# Fitting a helical minibinder to a YbjN domain

Much of this site is β-sheet and loop, where greasy side chains lie among charged and polar ones, with a tryptophan on a helix nearby. A binder has to cover the nonpolar patches without stranding polar groups that would otherwise bond to water. The target was a YbjN domain-containing protein from Eggerthellaceae, and the binder was a helical miniprotein of 80 residues.

Target sequence: MPSRPKSANIGMAAETGERITMADANSQALDFERALEAHGLKFDRIDVAEGDKPLVALNFGGGDFSYNHVRIHVFFDMDGESAQVVTSPIVSVPADKTAAVLLAVNSANTRFRWVKFYIDDDNDLIAEADAIISEPTGGEVLTELVGRTASIIDDVYADFMRAVWA

Starting binder: MSEYFEEFLEENEGELESLNSSEFFDRFMSFYNRLVRERGASAGELAELPSDFLDFIFKQYTNPDSPLYKNNIEKLRRRR

All structures and binding outcomes here were computed, and none was measured. Each mutant was compared with the parent sequence, meaning the best design up to that point.

## Ser21Pro + Ile73Phe

Binder Ser21, in helix 2, hydrogen-bonded to the target's Ser92 and Asp124, while Ile73, in helix 4, lay against the target's Leu55 and His73. The double swap was predicted to be harmful, and the mutant had no reliable placement. Proline removes a hydroxyl and a backbone NH, and phenylalanine needs more room, so either could have been responsible.

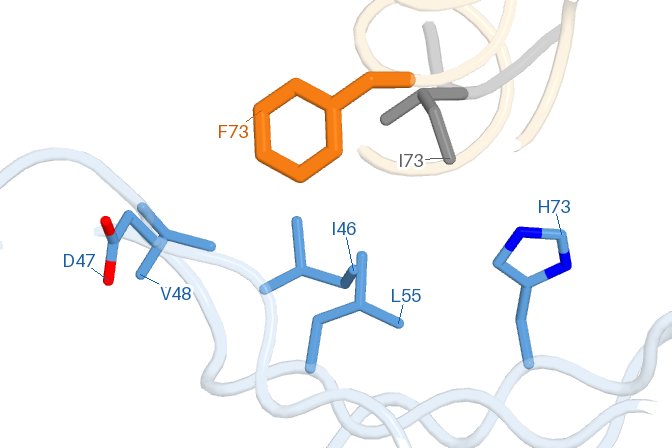
Ile73Phe near target Val48, Leu55 and His73, with the old side chain gray, the new one orange and target residues blue. The close-ups each come from a single predicted structure, whose polar contacts are dashed; the text follows the consensus of the predictions, so the two can differ.

## Arg77Tyr

In helix 4, binder Arg77 rested on the target's Asp52 and Phe75 and hydrogen-bonded to the backbone of its Lys53. The mutant outperformed in silico and became the parent sequence. Tyrosine kept those contacts and also reached target Val48, Lys53 and Leu55. Its ring probably suited this partly greasy patch while preserving a hydrogen-bonding tip.

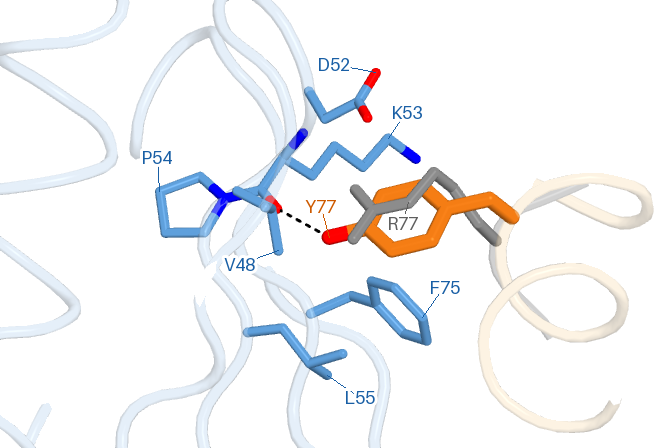
Arg77Tyr with target Val48, Asp52, Lys53, Leu55 and Phe75.

## Asn72Asp

Binder Asn72, also in helix 4, only grazed the target's Pro89 in the parent sequence, although it had hydrogen-bonded to target Ser88 at the start. The predicted effect was strongly negative. No dependable pose emerged, so the cause is uncertain, but aspartate lacks the amide's hydrogen-bond donor and carries a charge that is costly to bury.

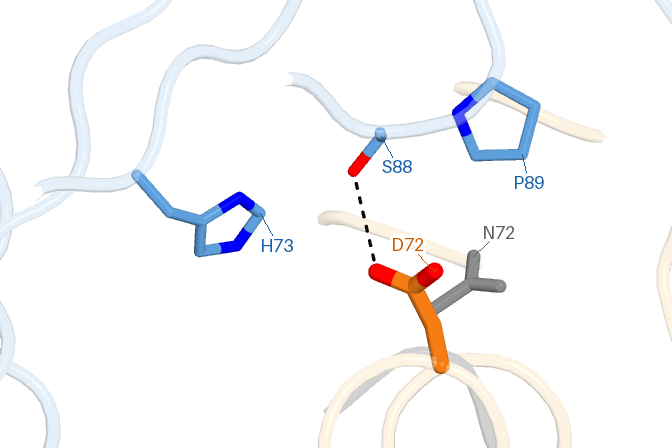
Asn72Asp near target His73, Ser88 and Pro89.

## Pro50Ile

Binder Pro50, in helix 3, sat against the target's Trp165. With isoleucine there, the modelled interaction got weaker. The new residue still touched Trp165, but binder Leu54 no longer did, and binder Tyr77 lost target Val48 and Leu55. Proline's rigidity may have helped position the helix.

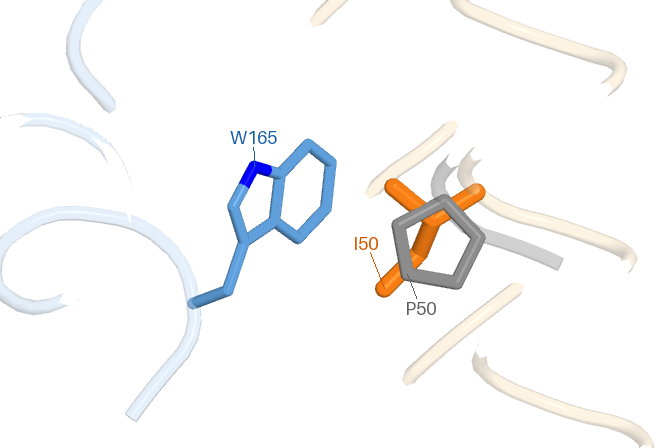
Pro50Ile beside target Trp165.

## Phe25Leu

From helix 2, binder Phe25 covered the target's Val91, Ser92 and Trp165. This mutant underperformed in silico. Leucine touched target Ser92, Val93 and Pro94, giving up Val91 and Trp165. The smaller side chain was probably less able to span the gap between the target's loop and its tryptophan.

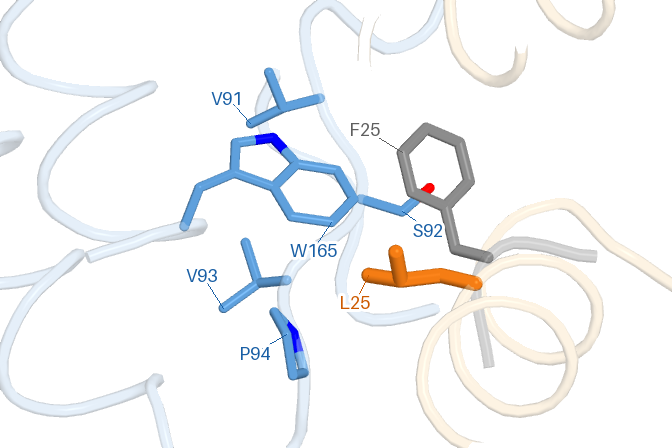
Phe25Leu with target Val91, Ser92, Val93, Pro94 and Trp165.

## Tyr61Phe

The ring of binder Tyr61, in helix 3, lay on the target's Ser88 and Pro89. Removing its hydroxyl was predicted to be harmful. Phenylalanine kept both neighbors, so the local contacts did not explain the result. Farther away, binder Tyr77 slipped off target Val48 and Leu55, and binder Arg80 lost a hydrogen bond to target Gln84.

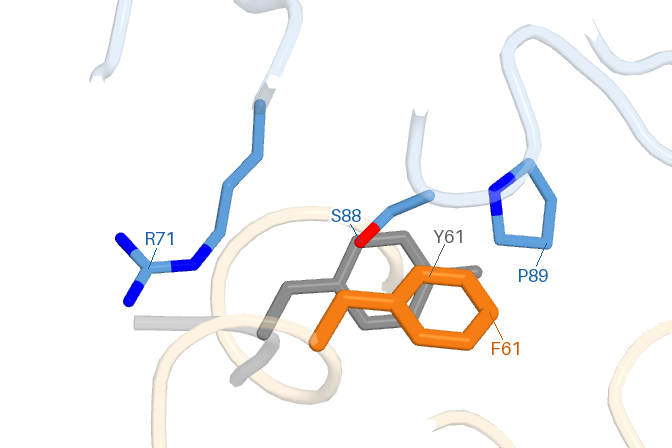
Tyr61Phe near target Arg71, Ser88 and Pro89.

## Phe25Tyr + Asp26Gln

Binder Phe25 contacted the target's Val91, Ser92 and Trp165, whereas its helix 2 neighbor Asp26 had no lasting partner. The modelled interaction got stronger, and both swaps entered the parent sequence. Tyr25 retained the old contacts and added target Val164, while Gln26 just brushed target Pro94. Wider aromatic coverage may have helped, as may shedding a negative charge near an acidic target, but neither swap was tested alone.

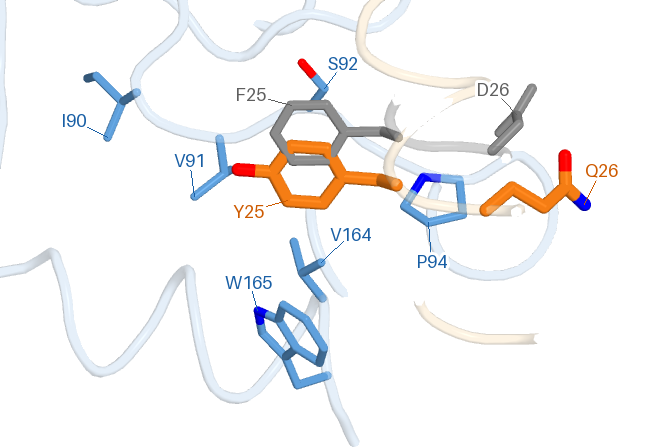
Phe25Tyr + Asp26Gln with target Val91, Ser92, Pro94, Val164 and Trp165.

## Ser21Asp

Binder Ser21 now made only glancing contact with the target's Ser92 and Asp124. The mutant underperformed badly in silico. Its new carboxylate sat close to that of target Asp124, making repulsion the likely cause. Even a lightly engaged position can be sensitive to charge.

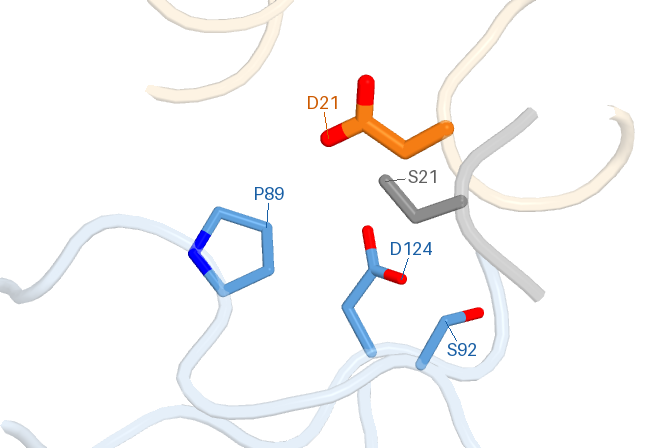
Ser21Asp near target Pro89, Ser92 and Asp124.

## Asp55Pro

Within helix 3, binder Asp55 hydrogen-bonded to the target's His69. Proline was predicted to be very harmful, and the mutant could not be placed with confidence. It probably both removed that bond and distorted the helix, since proline has no backbone NH to donate.

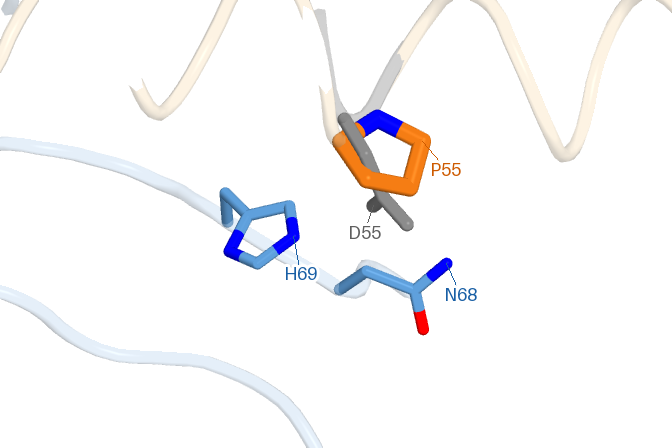
Asp55Pro beside target Asn68 and His69.

## Arg79Tyr

Binder Arg79, in the terminal loop, formed a salt bridge with the target's Glu128 and both leaned on and hydrogen-bonded to its Tyr118, though it also lay near the positive target Lys116. The swap had a negative predicted effect. Tyrosine lost these interactions and merely skimmed target Asp121. Unlike position 77, this position had been using its charge in a salt bridge, which a neutral ring could not replace.

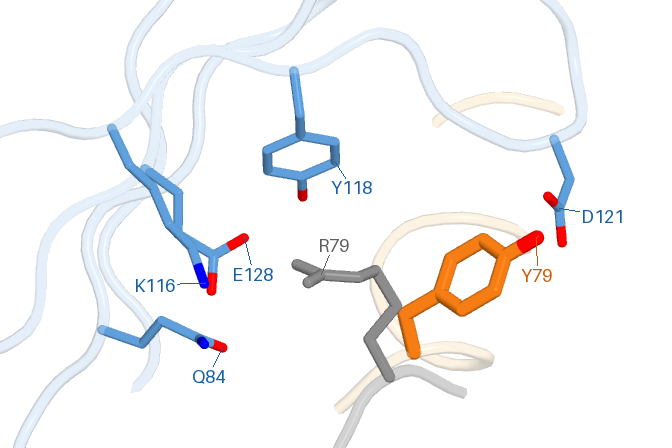
Arg79Tyr with target Lys116, Tyr118, Asp121 and Glu128.

## Leu76Phe

Binder Leu76, in helix 4, nestled against the target's His73, Phe75 and Val86. The swap was predicted to be harmless but brought no clear gain, so leucine stayed. Phenylalanine kept target Phe75 and Val86 and exchanged His73 for Ile126, apparently trading one patch of packing for a comparable one.

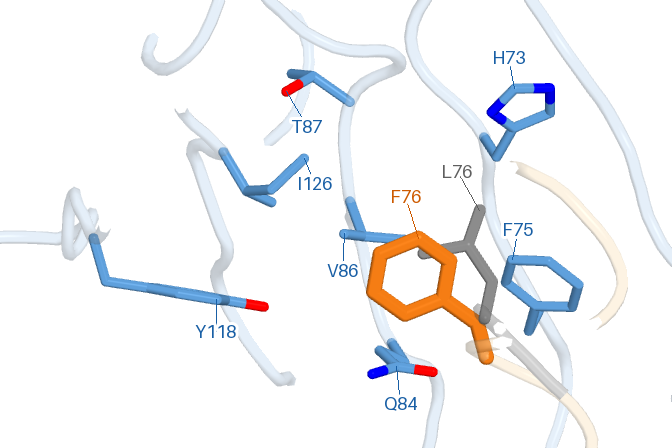
Leu76Phe among target His73, Phe75, Val86 and Ile126.

## Phe58Tyr + Tyr61Phe

In helix 3, binder Phe58 rested on the target's Asn59 and His69, and Tyr61 on its Ser88 and Pro89. The modelled interaction got much weaker. Tyr58 stayed on His69 and hydrogen-bonded to Asn59, while Phe61 kept only Pro89. A new hydrogen bond need not repay the cost of taking a hydroxyl out of water, though this mutant alone could not show which swap was at fault.

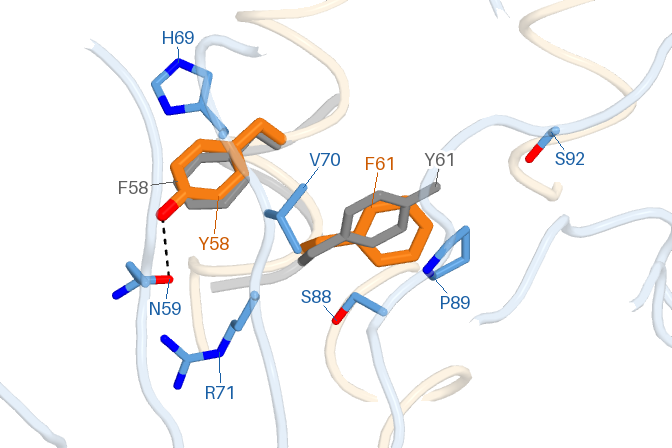
Phe58Tyr + Tyr61Phe with target Asn59, His69, Ser88 and Pro89.

## Lys75Tyr + Arg80Trp

Binder Lys75, in helix 4, formed salt bridges with the target's Asp120, Asp122 and Asp124, while the terminal Arg80 lightly touched the target's Lys53 and Gln84. The predicted effect was severely negative, with no trustworthy pose. Leaving the acidic cluster without its positive partner is a plausible explanation, but the bulky tryptophan could also have contributed.

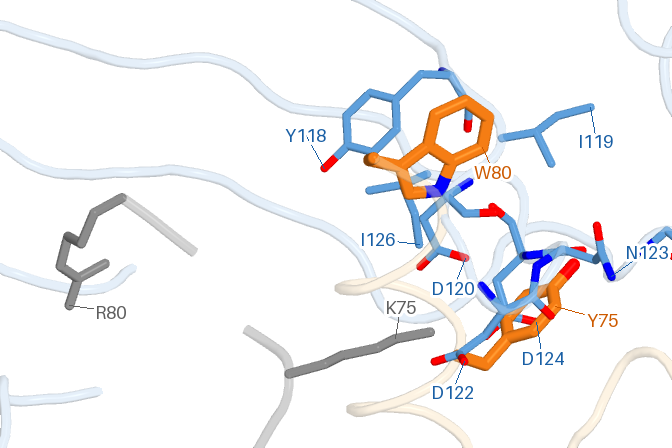
Lys75Tyr + Arg80Trp laid onto the parent sequence's pose, with target Tyr118, Asp120, Asp122 and Asp124.

## Tyr61Phe on the Tyr25 and Gln26 background

Binder Tyr61 still lay on the target's Ser88 and Pro89. This time the lone swap left the modelled interaction essentially unchanged, and tyrosine was retained. Phe61 touched only Pro89, as it had in the double mutant. The hydroxyl's value thus seemed to depend on background, and the large predicted loss with Phe58Tyr + Tyr61Phe pointed to Tyr58, alone or in combination.

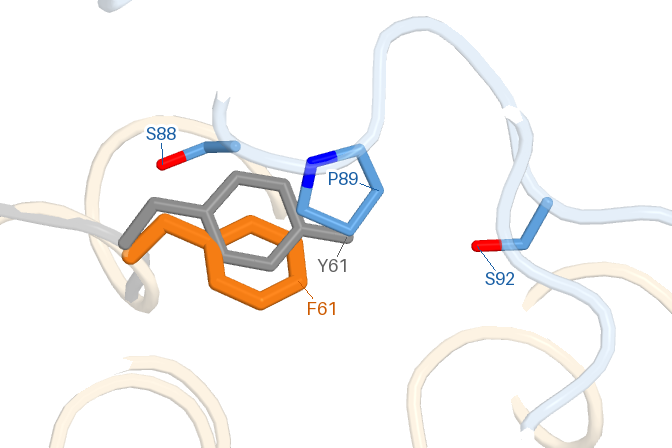
Tyr61Phe near target Ser88, Pro89 and Ser92.

## Phe24Leu

Binder Phe24, in helix 2, had no persistent contact with the target. The swap was predicted to be helpful and was kept. Leucine had no such contact either, so the effect was presumably indirect, perhaps through repacking within the binder. Binder Ser21 and Tyr25 gained hydrogen bonds to target Ser92, and binder Pro50 regained target Trp165, although some other contacts faded, including that of Tyr25 with target Val164.

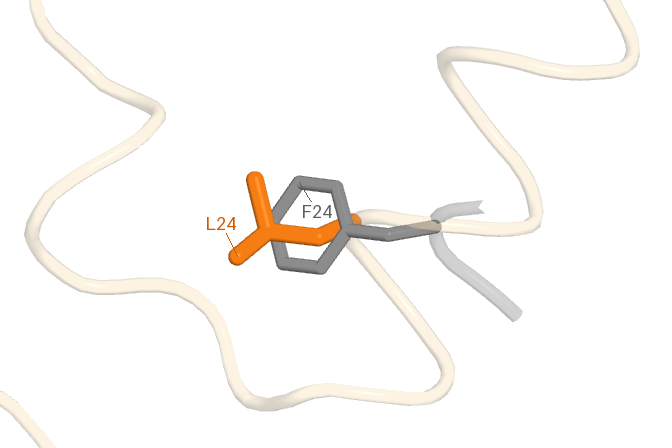
Phe24Leu, with no target residue close enough to be drawn.

## The resulting design

The best design combined Phe24Leu + Phe25Tyr + Asp26Gln + Arg77Tyr. It far outperformed the starting binder in silico, and its interface was predicted with confidence.

Final binder: MSEYFEEFLEENEGELESLNSSELYQRFMSFYNRLVRERGASAGELAELPSDFLDFIFKQYTNPDSPLYKNNIEKLYRRR

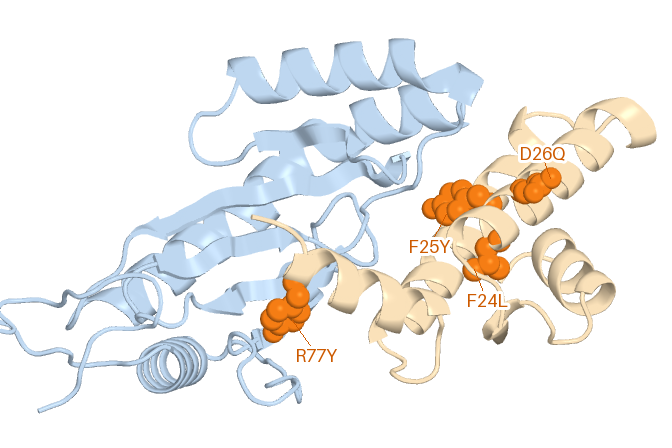
The final complex, with the target pale blue, the binder pale orange and side chains that differ from the start as orange spheres.

## What this target wants from a binder

The predictions favored nonpolar cover for the target's Trp165, supplied by binder Phe28, Met29, Pro50, Phe53 and Leu54, together with an aromatic residue at binder position 25 against target Val91 and Ser92. Behind the interface, they preferred leucine at binder position 24.

Across the sheet and adjoining loops, they favored binder Phe58 against target Asn59 and His69, with Tyr61 the safer choice over target Pro89. Binder position 76 accepted leucine or phenylalanine against target Phe75 and Val86, and position 77 preferred tyrosine near target Val48 and Leu55.

Among the polar contacts, the favored design placed binder Lys75 at the target's aspartate cluster, Arg79 at target Glu128, and Asp55 at target Asn68 and His69. Neutral hydrogen-bonding groups suited binder Ser21 and Asn72, opposite target Ser92 and Ser88 respectively.

The predictions argued against aspartate at binder positions 21 and 72, proline at 55, isoleucine at 50, leucine at 25 and tyrosine at 79. Tyrosine at 58 or 75 also looked risky, though each was seen only alongside another swap.